Minibinder design against an ArsR family transcriptional regulator

The target is an ArsR family transcriptional regulator from Candidatus Woesearchaeota.

Target sequence: MYIDMMSDLNLFKALGEETKHKILQVLSDGERCACEIPSKIDRTQSNTSMHLAKLLEWGIIKFRRDGKKILYSIKDNRVNALFKVLKVKK

Starting binder sequence: EELSEEEAERAIAAYAERLGPEVRDLVREWLREYGLEGGVRAVTLVLIVRAKSREERERVKAAYVEFVRRYRRGDKRAISAFIRALQ

Predicted complex (target, then binder):
């Protein structure tokens, strides 16, 4: 119960913060290498890494290693459902 | 206004329809899967993403927090208050 509300509030913070929102939008299109994300969101690698760390801490995204690469993806499936709705203009 | 659980779910679904058919469908899905809190969460997320200012986002977040607090205490007026706070 309390944990559920904190998870919701963290997701609200992430979606309301420009850089985190852009990261989640990019990842809603699929798994991405850490190396690709900064250019896709027009931010520095340092700035991007800081936001990725917070999203990981909040449990919104996850990562896996593929050789030397770190690949990020959405962990919270509600994010995928949300961006699907928001991409459809009507 | 005091609403039963069933009436509250219909009220939030009706509100979602004003936001668009895709939002209505998302809200109906989350109502089915997570109950009333799920439907309210879906509306809140859509409004936060669509908000044009920090003030609007804060107002929507506050309405959500107040809804959860009232709903979990059994307050049958929680959903009506939530919808009113969004206007």
């Amino acid at each position: 119960m309390y944990i559920d509300m904190m998870s919701d509030l963290n997701l609200f913070k992430a979606l309301g913060e420009e850089t985190k929102h852009k990261i989640l939008q990019v990842l809603s299109d699929g798994e991405r290498c850490a190396c690709e994300i900064p250019s896709k969101i027009d931010r520095t690698q340092s700035n991007t890494s800081m936001h990725l760390a917070k999203l990981l801490e909040w449990g919104i995204i996850k990562f896996r290693r593929d050789g030397k690469k770190i690949l990020y993806s959405i962990k919270d499936n509600r994010v995928n459902a949300l961006f699907k709705v928001l991409k459809v203009k009507k | 206004e005091e609403l039963s659980e069933e009436e509250a779910e219909r009220a939030i679904a009706a509100y979602a329809e004003r936001l668009g058919p895709e939002v209505r469908d998302l809200v109906r899905e989350w109502l089915r899967e997570y109950g009333l809190e799920g439907g309210v969460r879906a509306v809140t997320l859509v409004l936060i993403v669509r908000a044009k200012s920090r003030e609007e986002r804060e107002r929507v977040k506050a309405a959500y927090v107040e809804f959860v607090r009232r709903y979990r205490r059994g307050d049958k007026r929680a959903i009506s208050a939530f919808i009113r706070a969004l206007q």

All structures and binding outcomes here are computed predictions, not lab measurements.

Step 1 makes the mutation W30Y in binder helix 2, and the predicted binding call is a large loss. W30 lies against the target's R78, whereas the tyrosine variant cannot be placed on the target with confidence. The broad indole ring may supply a surface that the smaller, more polar phenol cannot. The starting design remains the incumbent.

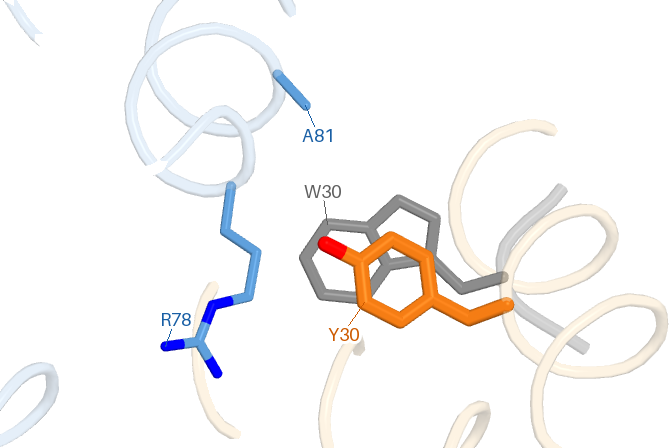
W30Y beside target R78 and A81, with the old side chain in gray, the new one in orange and target residues in blue. Each close-up shows one of several predicted models, with close polar atoms joined by dashes; some don't hold up in repeat predictions, and the text doesn't count them.

Step 2 tries K61M in helix 4, and the modelled interaction gains strength over the incumbent. The lysine rests on target F12. Methionine keeps that contact and reaches target K13, while binder V65 picks up target L9. An uncharged, flexible chain probably suits an aromatic ring with a lysine next door better than another positive charge does. K61M is carried forward.

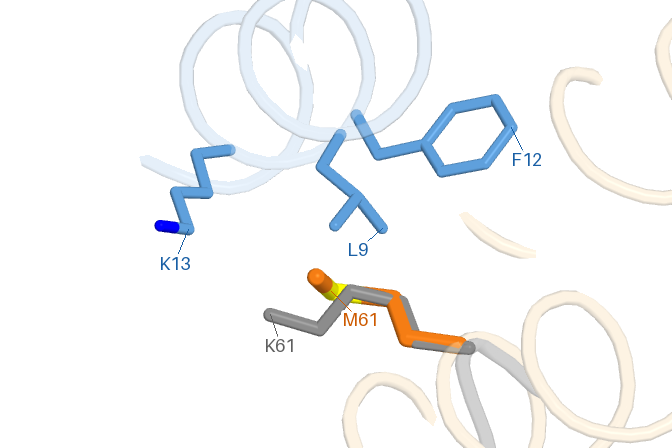
K61M with target L9, F12 and K13.

Step 3 combines L26I and W30Y in helix 2, and predicted affinity falls sharply. In the incumbent, L26 touches target V85 and W30 touches target R78; the double mutant has no reliable pose. W30Y was already damaging alone, so this says little about L26I except that it offers no rescue. Neither is kept.

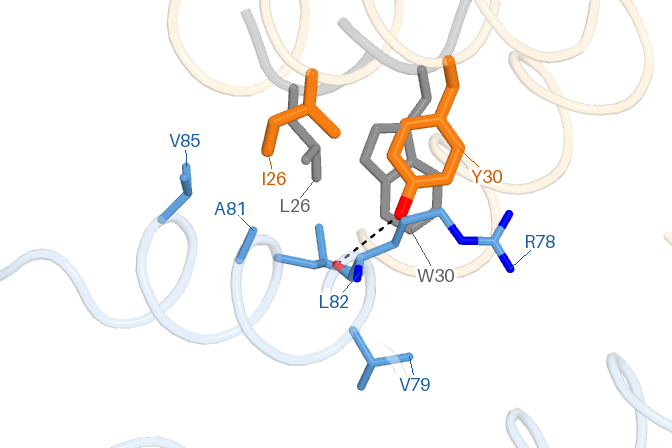
L26I and W30Y with target R78, A81, L82 and V85.

Step 4 introduces T44R in helix 3, and the variant, modelled with the target, is seemingly a much weaker binder. T44 sits against target F12, and with arginine there the complex is too uncertain to read contacts from. A long, charged side chain is probably hard to accommodate beside that ring. T44 stays.

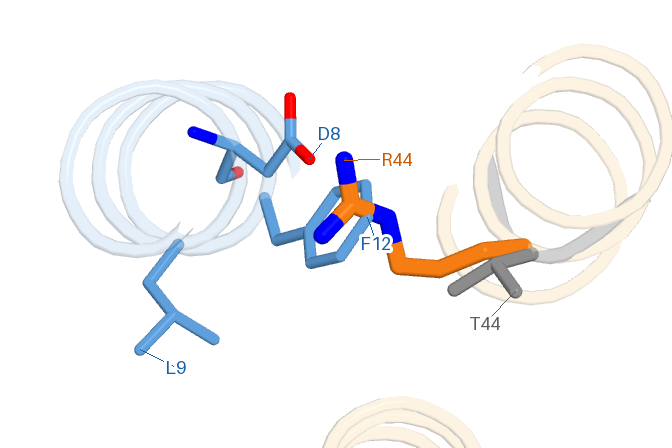
T44R laid onto the earlier design's pose, with target D8, L9 and F12.

Step 5 makes V49I in helix 3, which in the model leaves the binder far worse at binding. Valine nestles among target L15, H21 and L86. Isoleucine keeps H21 but trades the two leucines for target L82. The site seems closely fitted, so that even one extra carbon shifts the packing, and the incumbent stands.

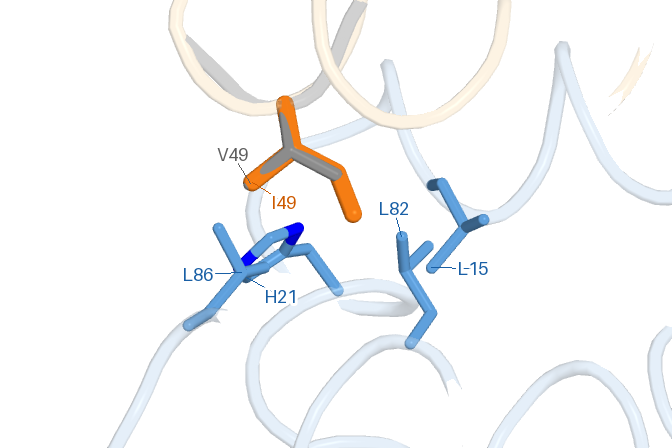
V49I among target L15, H21, L82 and L86.

Step 6 tries T44D, and the computed call is a large loss. Aspartate still touches target F12, as threonine does, but binder L26 comes away from target V85. With both arginine and aspartate faring badly, the likely lesson is that charge of either sign is unwelcome at this position. The mutation is dropped.

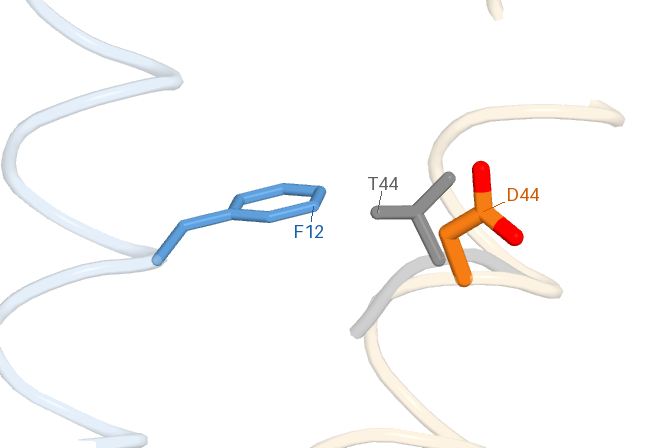
T44D next to target F12.

Step 7 makes R41A in helix 3, and the predicted interaction keeps roughly the incumbent's strength. R41 lies against target D8 and F12 and forms a salt bridge with D8, but it also sits near the positively charged target R78. Alanine only grazes D8 and F12, and binder V49 loses target L15. Relief from repulsion may offset the lost salt bridge and packing. The incumbent is unchanged.

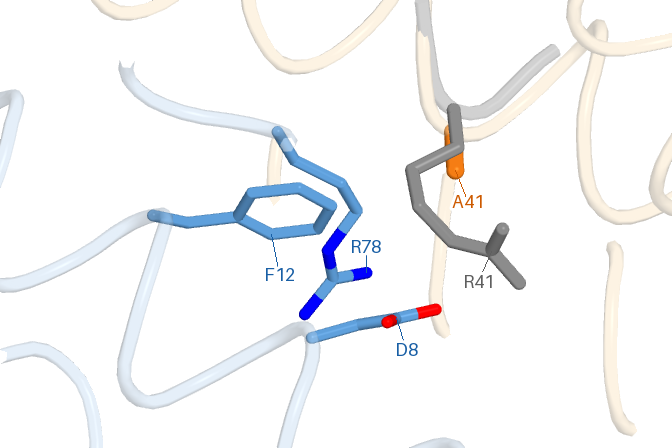
R41A with target D8, F12 and R78.

Step 8 puts R41L at the same site, and it raises predicted affinity greatly. Leucine gives up the salt bridge but packs against target D8, F12 and R78, although binder M61 slips off target K13. Comparison with alanine suggests that removing the charge is not enough: the gain seems to need a nonpolar side chain large enough to fill the space. The R41L variant becomes the incumbent.

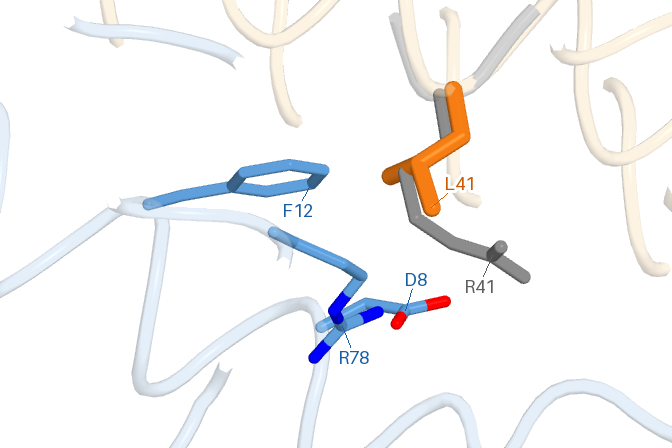
R41L with target D8, F12 and R78.

Step 9 pairs I48E in helix 3 with R72F in helix 4, and the modelled variant appears to be a far weaker binder. In the incumbent, I48 contacts target F12 and R72 hydrogen-bonds to the backbone of target I3. The variant finds no dependable pose. Burying a carboxylate beside F12 could be costly, as could losing the hydrogen bond, but the two effects cannot be separated. Both mutations are discarded.

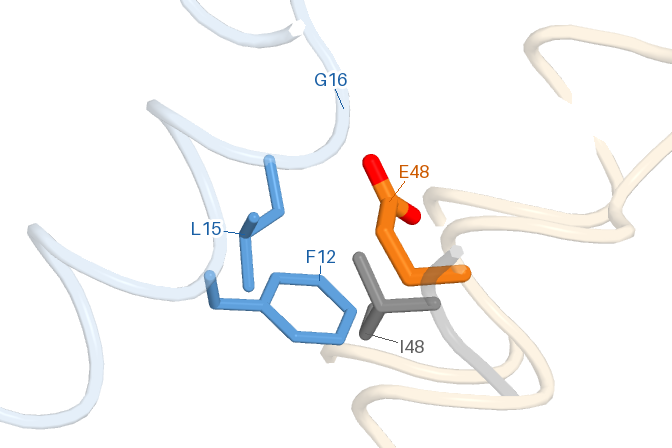
I48E with target F12, L15 and G16.

Step 10 combines E22R in helix 2 with Y64E in helix 4, and the model leaves the binder much worse at binding. E22 rests on target V85, while arginine merely brushes target K84 and V85. Y64 lies against target D8 and F12 and hydrogen-bonds to D8. Glutamate keeps the F12 contact but replaces that bond with a negative charge near D8. Such repulsion is a plausible cause, though neither mutation is tested alone. The incumbent holds.

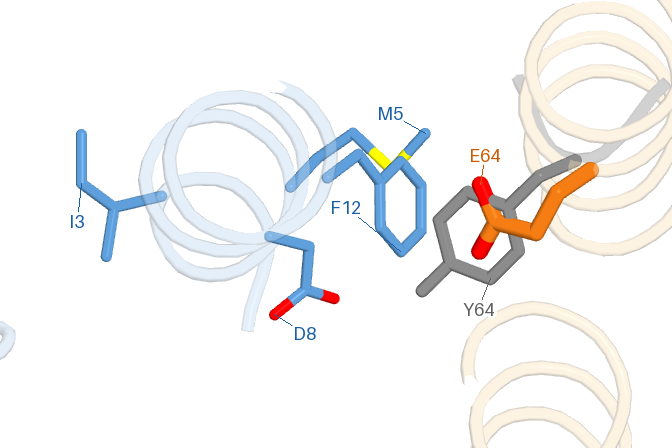
Y64E with target I3, M5, D8 and F12.

Step 11 tries Y34W in helix 2, and the predicted call is essentially no change. The tyrosine touches target M1. Tryptophan makes no lasting contact with the target, and binder R72 meets M1 instead. This contact with the tip of the target chain seems to matter little, and Y34 is retained.

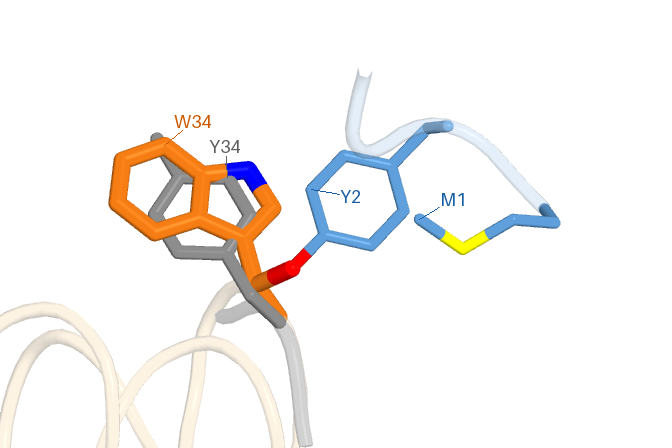
Y34W near target M1 and Y2.

Step 12 makes M61Y, and the computed interaction loses a great deal of strength against the incumbent. Methionine contacts target F12, and tyrosine contacts both F12 and target L9, so the contacts alone do not explain the drop. Taken with the earlier lysine, it suggests that the position prefers a chain that is both flexible and uncharged. M61 stays.

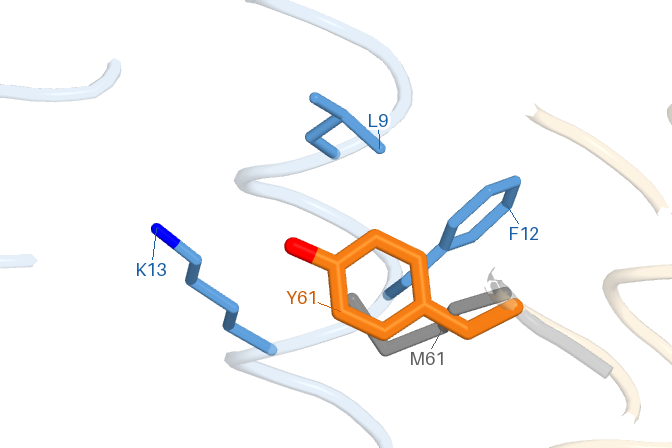
M61Y with target L9, F12 and K13.

Step 13 combines L45A in helix 3 with R57K in helix 4, and together they raise predicted affinity. L45 touches target L11, F12 and L82; alanine lets go of L11 and keeps the others. Like the arginine, K57 lies against target G16, and it adds a hydrogen bond to that residue's backbone. Binder W30 also gains target A81 and L82. The smaller residue at 45 may let the helices settle closer, or the new bond may help, but neither mutation can take the credit alone. Both are carried forward.

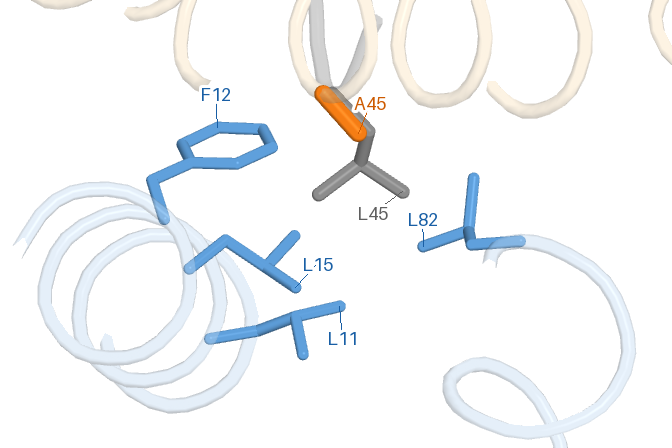
L45A with target L11, F12, L15 and L82.

Step 14 tries I48V, and the variant, modelled in complex, is seemingly about as good a binder as the incumbent. Both side chains contact target F12, so a slightly smaller branched hydrophobic residue appears to do the same job. With nothing gained, I48 remains.

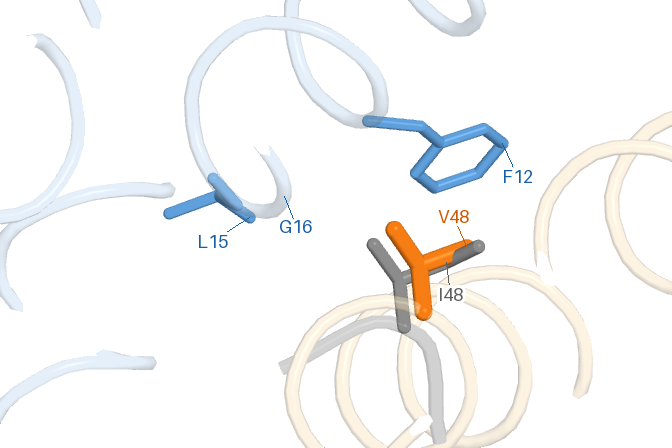
I48V with target F12, L15 and G16.

Step 15 makes A8S in binder helix 1, which in the model leaves binding no better or worse. Neither alanine nor serine keeps up any contact with the target, which fits a neutral result. The mutation is not adopted.

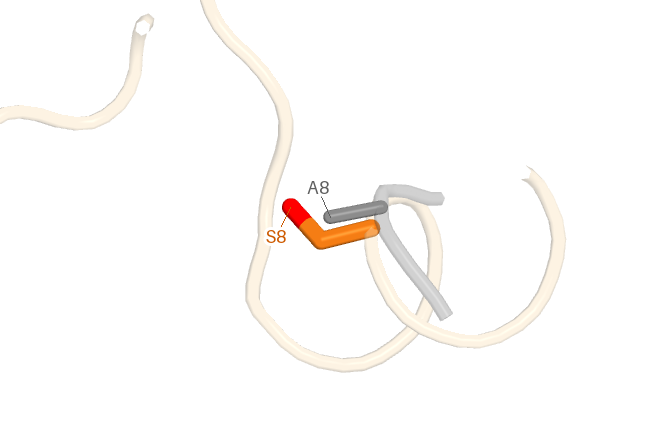
A8S, with no target residue close enough to be drawn.

Step 16 tries L47A in helix 3, and the predicted call is about level. Although its neighbour I48 is in the interface, position 47 has no persistent target contact as either leucine or alanine, which probably explains the indifference. The incumbent is kept.

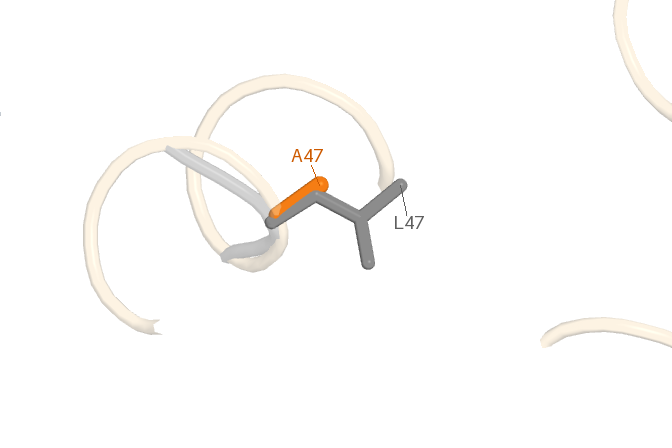
L47A, with no target residue near enough to be shown.

The best design overall is the one from step 13, carrying R41L, L45A, R57K and K61M. It is predicted to bind far better than the starting design, and its interface is modelled with confidence.

Final binder sequence: EELSEEEAERAIAAYAERLGPEVRDLVREWLREYGLEGGVLAVTAVLIVRAKSREEKERVMAAYVEFVRRYRRGDKRAISAFIRALQ

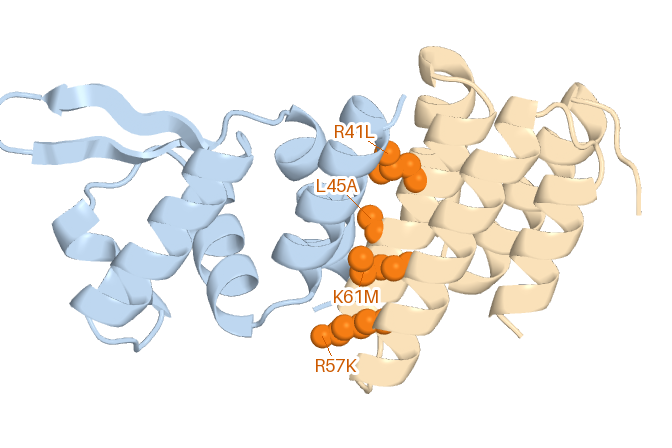
The whole final complex, with the target in pale blue, the binder in pale orange and the side chains that differ from the start as orange spheres.

The predictions favor a binder that surrounds target F12 with uncharged side chains from helices 3 and 4, at binder positions 41, 44, 45, 48, 61 and 64. Position 41 does best with leucine, even at the price of a salt bridge to target D8, and position 61 with methionine. Threonine suits 44, and either isoleucine or valine serves at 48. Tyrosine at 64 both packs on the target and hydrogen-bonds to D8. Alanine at 45 is favored together with lysine at 57, which bonds to the backbone of target G16.

Beyond F12, the predictions favor tryptophan at 30 against target R78, A81 and L82, and valine at 49 among target L15, H21 and L86. Binder E22 and L26 cover target V85, while V65, V68 and R72 line the target's N-terminal stretch, though none of these is tested alone. The changes to avoid are charge at 44, extra bulk at 49 and tyrosine at 30 or 61. Acidic residues at 48 and 64 are also suspect, on the weaker evidence of paired mutations. The substitutions tried at 8, 34 and 47 make little predicted difference.